Researcher: What is the starting design, and how does it sit?

The target is an ESX-1 secretion-associated protein from Mycobacteriaceae: MSTSDSPGLAGRSGTIQANPDVLRAVAASLHGVAEDIESLLPEIKDLHDTTAREAADHTVSGGPAPYFSPLLDALHTANGKVLKNVEQARDNVRRDAEALQGLADSFESNEQTHASKIANL

The starting design is a 69-residue minibinder: DIEALIRAHRAERGRLAGDAEVLRRAEERIRSLERRVDDPASRRLLRRMLRAAHRSEDLPREVRRRASR

A model of the two together, with the target as the first chain:
Amino acid sequence: MSTSDSPGLAGRSGTIQANPDVLRAVAASLHGVAEDIESLLPEIKDLHDTTAREAADHTVSGGPAPYFSPLLDALHTANGKVLKNVEQARDNVRRDAEALQGLADSFESNEQTHASKIANL
Amino acid sequence: DIEALIRAHRAERGRLAGDAEVLRRAEERIRSLERRVDDPASRRLLRRMLRAAHRSEDLPREVRRRASR
């Protein structure tokens, strides 16, 4: 079978909803969501650092009854888990956006291959 | 693959909801202790712990809102 270079049928349909451009628009929106989540990270990191400072400072600053130190340590640990999960949320949304971009690339490749097969017939 | 996307966001929200519940319970314990404490240094610590718990609880909620778009 000979190679065909007549791809004039590729990508000329009006199917914008199944079009890679629609998928790329959704992916761009998800990147925006990931950026919004990332904008929360400075505040979360500040909370995490604040509880670490409070835990370190209590023995120096004439601190509270030892009864409360375990609660402060628990809050610092919980803040660390929140930070980690917010970072995962950002990364998961970003990964989904990248997956949609990859899907759009695959549809473009499939359209090119489909047009080539039609032209060869 | 919109269904996989929805599924990923729902799993994310479930994880964040669990974090918010742990922080809410910690806040309740700190408020309970605050009623029994009249030492100024201990009251300052408990107020700092309440602020940290409240802000941390709000952040998973805010992340859930933004991730649901």

Modeller: All structures and outcomes here are computed predictions, with nothing measured. The binder lays two helices along a largely helical target surface. Its first helix runs from target Asp96 past Asn85 to Tyr67. Its second covers a hydrophobic strip including target Phe68, Leu75, Ile44 and Ile37, with binder Arg48 and Arg55 forming salt bridges to target Glu54 and Glu43.

Researcher: What does the candidate Arg15Gln + Val37Leu do?

Modeller: Predicted affinity is much lower. Arg15, in the first helix, only grazes target Asn85, Gln88 and Asn92, and the binder's loop residue Val37 has no consistent partner. The candidate cannot be placed reliably, and those sparse contacts don't explain why.

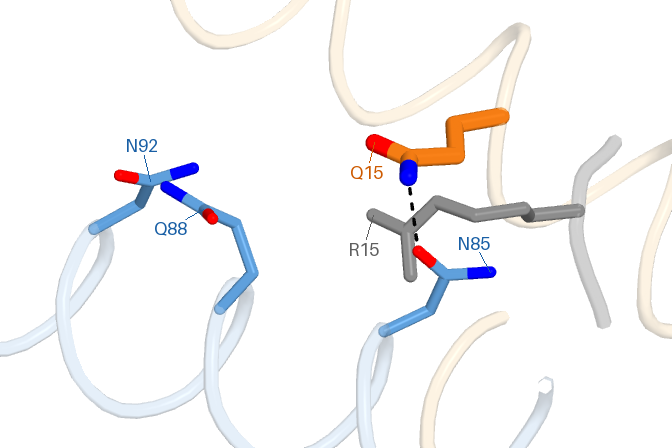
Arg15Gln beside target Asn85, Gln88 and Asn92, with the old side chain gray, the new one orange and target residues blue. In every panel, a dashed line is a polar contact in that particular model; some don't hold up in repeat predictions, and the text doesn't count them.

Researcher: And Ser42Ala + Val63Ile, in the second helix?

Modeller: It is far less likely to bind, by the model. Ser42 rests against target Phe68, and Val63 nestles among target Ile37, Leu40 and Val86. Isoleucine might crowd that site, but without a trustworthy pose this is a guess.

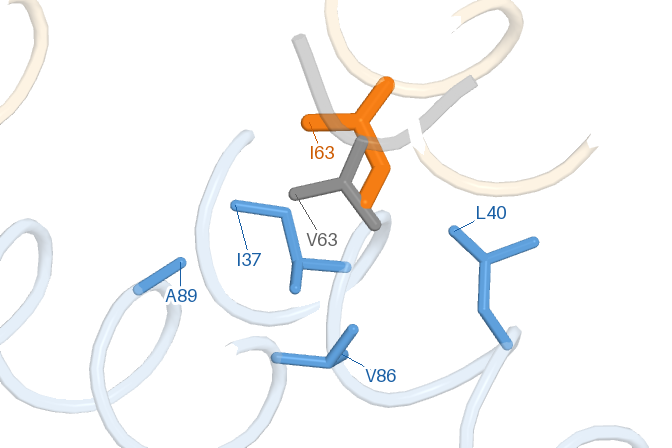
Val63Ile, laid onto the earlier design's pose, with target Ile37, Leu40 and Val86.

Researcher: How does Leu5Met + Pro60Thr fare?

Modeller: The modelled interface improves greatly. Near the binder's N-terminus, Met5 keeps leucine's contact with target Asp96 and also reaches target Leu100. Thr60 has less contact with target Val82 than proline does, but restores a backbone NH, which may steady the second helix. Either swap could be responsible, and both enter the baseline.

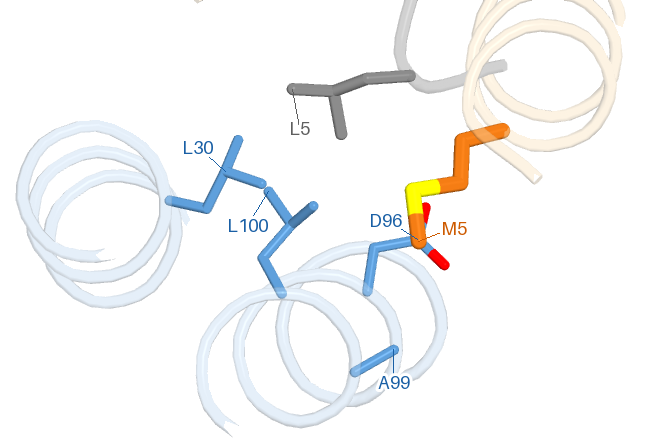
Leu5Met with target Asp96, Ala99 and Leu100.

Researcher: What about Leu33Trp + Leu59Met?

Modeller: The pair is computed to be strongly unfavorable. Trp33, in the first helix, adds target Leu71 to its neighbors Tyr67 and Phe68. Met59, in the second, adds target Leu40 to Glu43 and Ile44. However, binder Arg66 loses target Leu40 and its hydrogen bond to the target's Asp36 backbone, so the new contacts may come at the expense of existing ones.

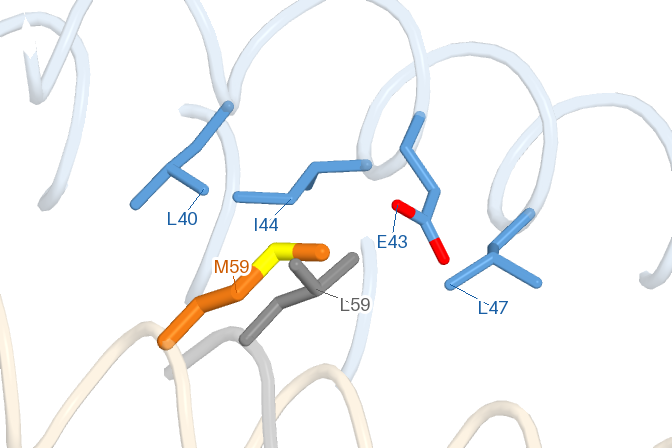
Leu59Met with target Leu40, Glu43, Ile44 and Leu47.

Researcher: What happens with Arg15Lys + Leu46Tyr?

Modeller: This is expected to reduce affinity sharply. In the baseline, Arg15 leans on target Asn85, which lysine only brushes. Tyr46, in the second helix, still meets target Phe68, but binder Ser42 no longer does. A bulky ring may fit poorly there, though lysine could also contribute.

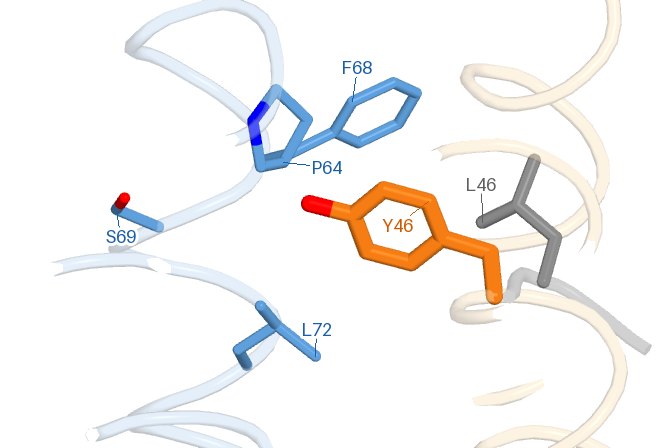
Leu46Tyr with target Pro64, Phe68, Ser69 and Leu72.

Researcher: And Leu16Pro + Glu34Leu, in the first helix?

Modeller: The modelled interface deteriorates badly. Pro16 gives up leucine's contact with target Asn85, while position 34 has no regular partner either way. Binder Met5 and Glu12 lose target Asp96 and Ala89, although contacts form farther along. That pattern would fit proline distorting the helix.

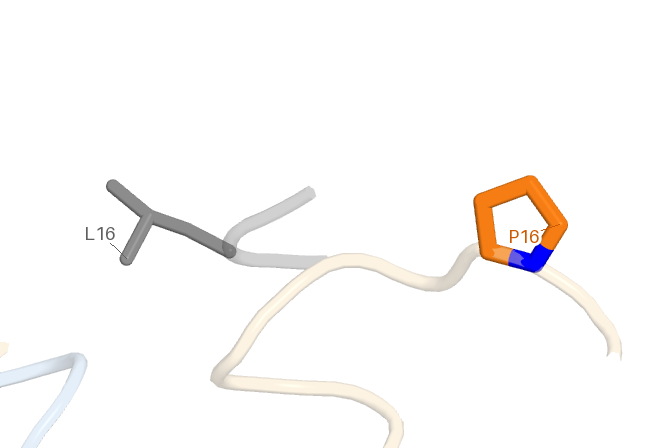
Leu16Pro, with the old binder laid onto the new pose and no target residue close enough to draw.

Researcher: What comes of Glu12Gln + Val22Glu, in that same helix?

Modeller: Predicted affinity is higher. Gln12 stays against target Ala89 and makes a hydrogen bond to target Asn92 that the baseline lacks. Where Val22 skims target Ala78, Glu22 settles against it and forms a salt bridge with target Lys81. Binder Asp19 and Leu23 gain contacts with those target residues too. Better polar pairing may seat the helix more closely, and both swaps are kept.

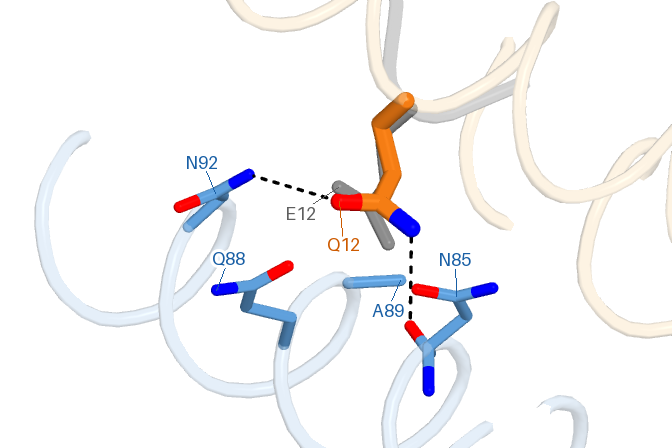
Glu12Gln with target Asn85, Gln88, Ala89 and Asn92.

Researcher: How about Met5Val + Val63Phe?

Modeller: The model makes this candidate much less likely to bind, and finds no dependable pose. Valine has less reach than Met5, which touches target Asp96. Phenylalanine is far bulkier than Val63, which sits against target Ile37 and Val86. Both enlargements of position 63 suggest limited room, though neither comes alone.

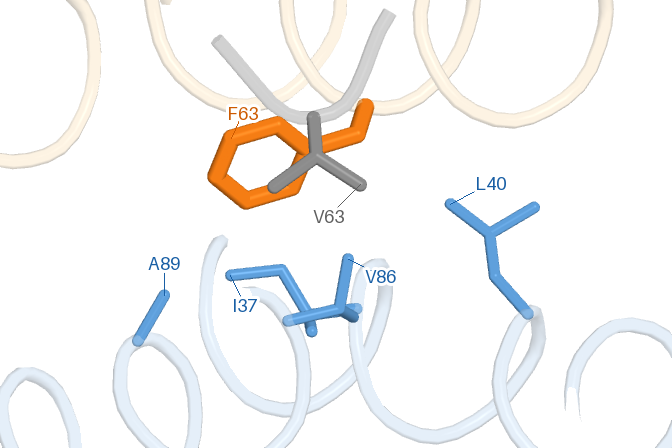
Val63Phe with target Ile37, Leu40, Val86 and Ala89.

Researcher: What does Asp19Asn + Leu45Arg do?

Modeller: It is computed to be highly unfavorable, despite new polar contacts. Asn19, in the first helix, keeps the hydrogen bond to target Asn85 and adds one to the target's Lys81 backbone, but drops a negative charge beside that lysine. Arg45, in the second, forms a salt bridge with target Glu54 and backbone hydrogen bonds, yet abandons leucine's contact with target Phe68. Those gains may not repay the lost charge or hydrophobic cover.

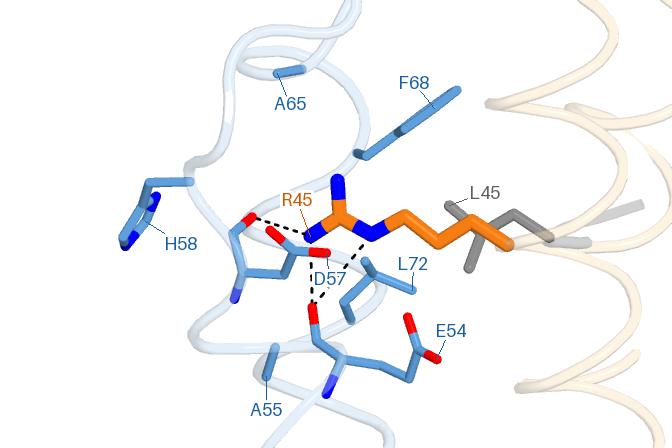
Leu45Arg with target Glu54, Asp57, Phe68 and Leu72.

Researcher: And Gln12Glu + Arg55Glu?

Modeller: Predicted affinity falls steeply. Glu12 retains target Ala89 and the hydrogen bond to target Asn92. Glu55, in the second helix, still touches target Leu47 but loses arginine's salt bridge to target Glu43. Putting like charges together is a plausible cause, though the pair can't be separated.

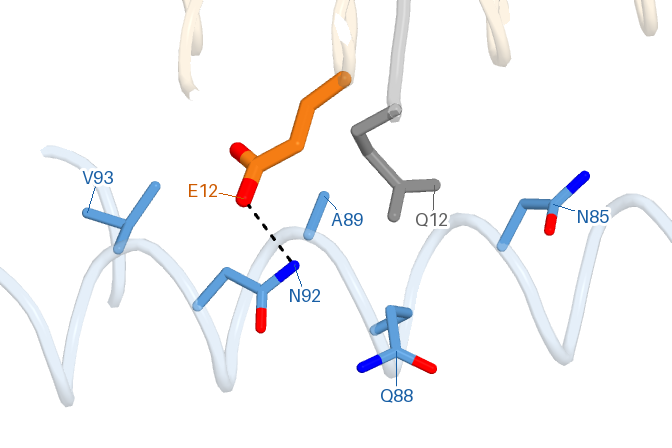
Gln12Glu with target Asn85, Gln88, Ala89 and Asn92.

Researcher: What about Gln12Asn + Leu23Val?

Modeller: These are expected to reduce affinity greatly. The shorter Asn12 bonds to the target's Asn85 backbone instead of Asn92. Val23 still touches target Ala78, as leucine does. Valine and asparagine both favor helices less than the residues they replace, which may matter more than these modest contact changes.

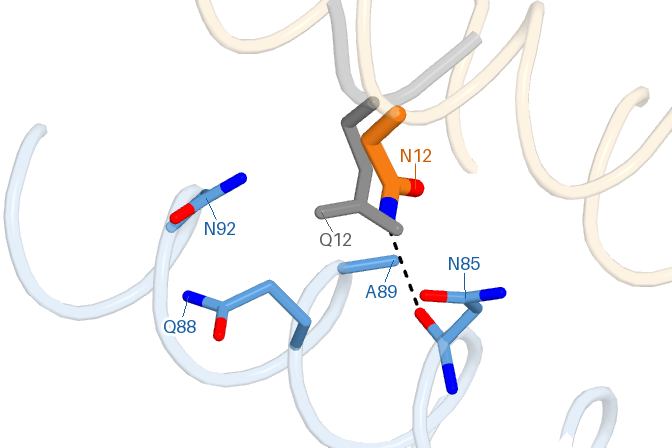
Gln12Asn with target Asn85, Gln88, Ala89 and Asn92.

Researcher: How does Leu23Trp + Glu62Asn turn out?

Modeller: The modelled interface deteriorates severely, leaving no credible pose. In the baseline, Leu23 faces target Ala78 and Glu62, in the second helix, lies against target Leu40. Tryptophan may be too large, or asparagine too short.

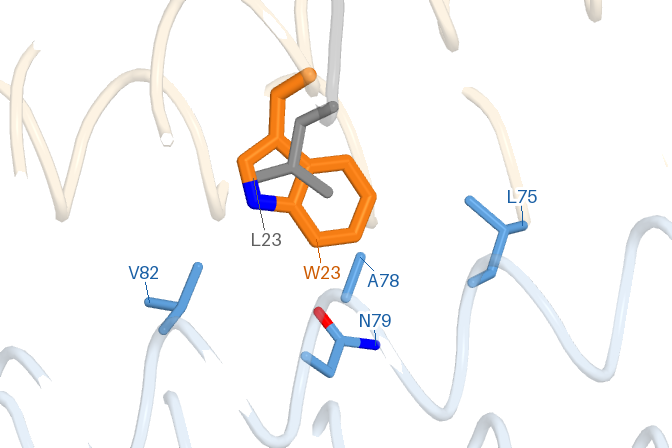
Leu23Trp with target Leu75, Ala78, Asn79 and Val82.

Researcher: And Leu46Gln + Arg66Ala?

Modeller: Binding becomes far less likely, by the model, and the placement is uncertain. Glutamine puts a polar group where Leu46 covers target Phe68. Near the binder's C-terminus, alanine removes the long side chain Arg66 lays across target Asp36 and Leu40, along with its bond to the Asp36 backbone. Either could loosen the second helix.

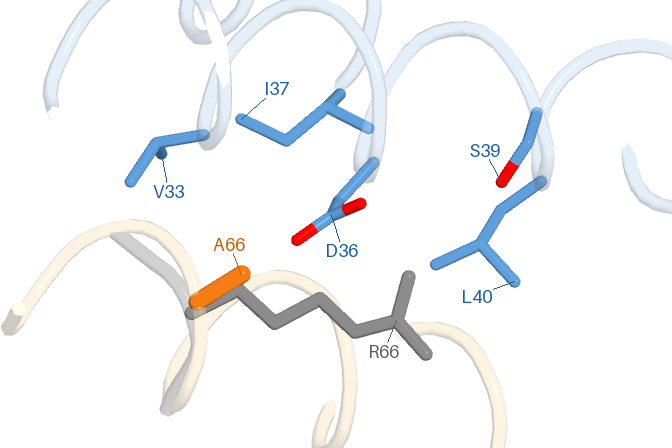
Arg66Ala with target Asp36, Ser39 and Leu40.

Researcher: What happens with Leu46Phe + Arg55Lys?

Modeller: Predicted affinity is considerably lower. Lys55 preserves the salt bridge to target Glu43 and the contact with target Leu47. Phe46 still meets target Phe68, but binder Leu45 loses that ring, and binder Leu33 shifts from target Tyr67 to Leu71. As with tyrosine, an aromatic at 46 may disturb its neighbors, although lysine isn't cleared.

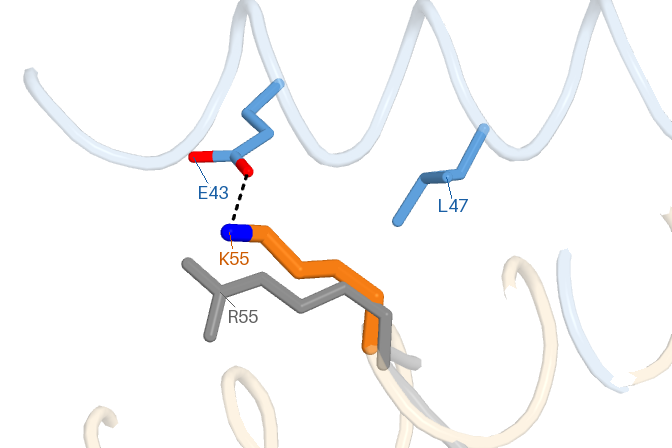
Arg55Lys with target Glu43 and Leu47.

Researcher: What about Glu22Ile + Ala52Ile?

Modeller: The pair is expected to enhance affinity. In the second helix, Ala52 hardly reaches target Leu47 and Thr51, whereas Ile52 fits against both and target Leu75. Ile22 only grazes target Ala78 and gives up the salt bridge to target Lys81, while binder Gln12 loses its bond to target Asn92. Filling a hydrophobic gap at 52 plausibly outweighs these losses, and both swaps join the baseline.

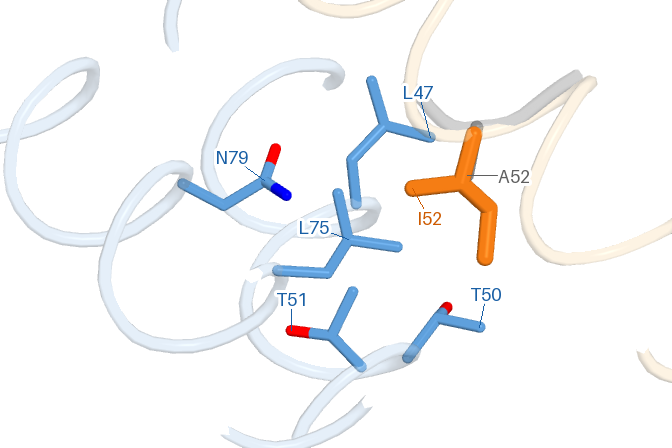
Ala52Ile with target Leu47, Thr51 and Leu75.

Researcher: And Ser56Ala + Thr60Pro?

Modeller: That is computed to be very unfavorable. Ala56 lacks the hydroxyl with which serine bonds to target Asn79. Pro60 regains closer contact with target Val82, but may strain the second helix, consistent with the earlier gain when it is removed. Binder Gln12 also loses target Gln88 and its bond to the target's Asn85 backbone.

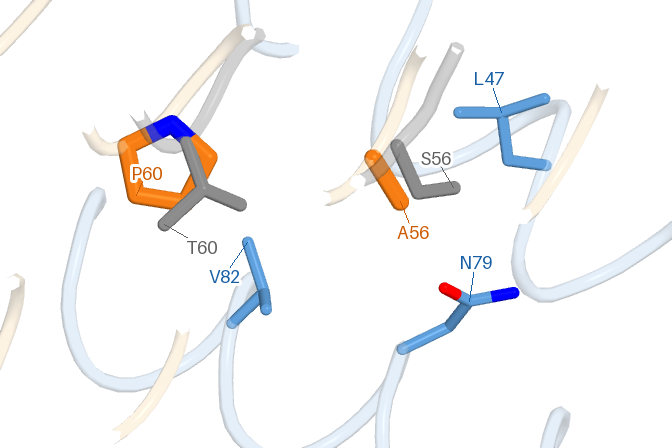
Ser56Ala + Thr60Pro with target Leu47, Asn79 and Val82.

Researcher: Which design comes out best overall?

Modeller: The one carrying Leu5Met + Glu12Gln + Val22Ile + Ala52Ile + Pro60Thr. Its modelled interface is confident, and its predicted affinity is far higher than the starting design's.

Its sequence is: DIEAMIRAHRAQRGRLAGDAEILRRAEERIRSLERRVDDPASRRLLRRMLRIAHRSEDLTREVRRRASR

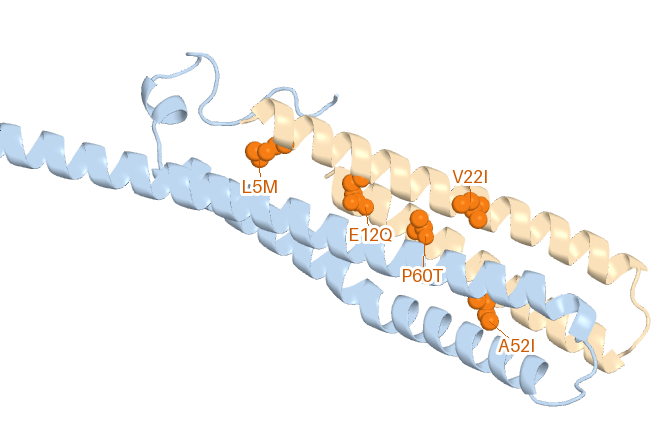
The final complex, with the target pale blue, the binder pale orange and side chains that differ from the start as orange spheres.

Researcher: What does this target want from a binder?

Modeller: Since the swaps come in pairs, individual preferences remain inferences. The predictions favor an aliphatic core: binder Leu45 and Leu46 around target Phe68, Met49 and Ile52 against target Leu75, Leu59 by target Ile44, and a compact Val63 between target Ile37 and Val86.

Around that core, they favor binder Arg48, Arg55, Arg66 and Arg69 facing the target's acidic Glu54, Glu43 and Asp36, with binder Ser56 bonding to target Asn79. On the first helix, they favor a long Met5, with Gln12, Arg15 and Asp19 hydrogen bonding to target Asn85.

They disfavor prolines within the helices, extra bulk at binder positions 23, 33, 46 and 63, polar replacements for the leucines at target Phe68, and an acid opposite target Glu43.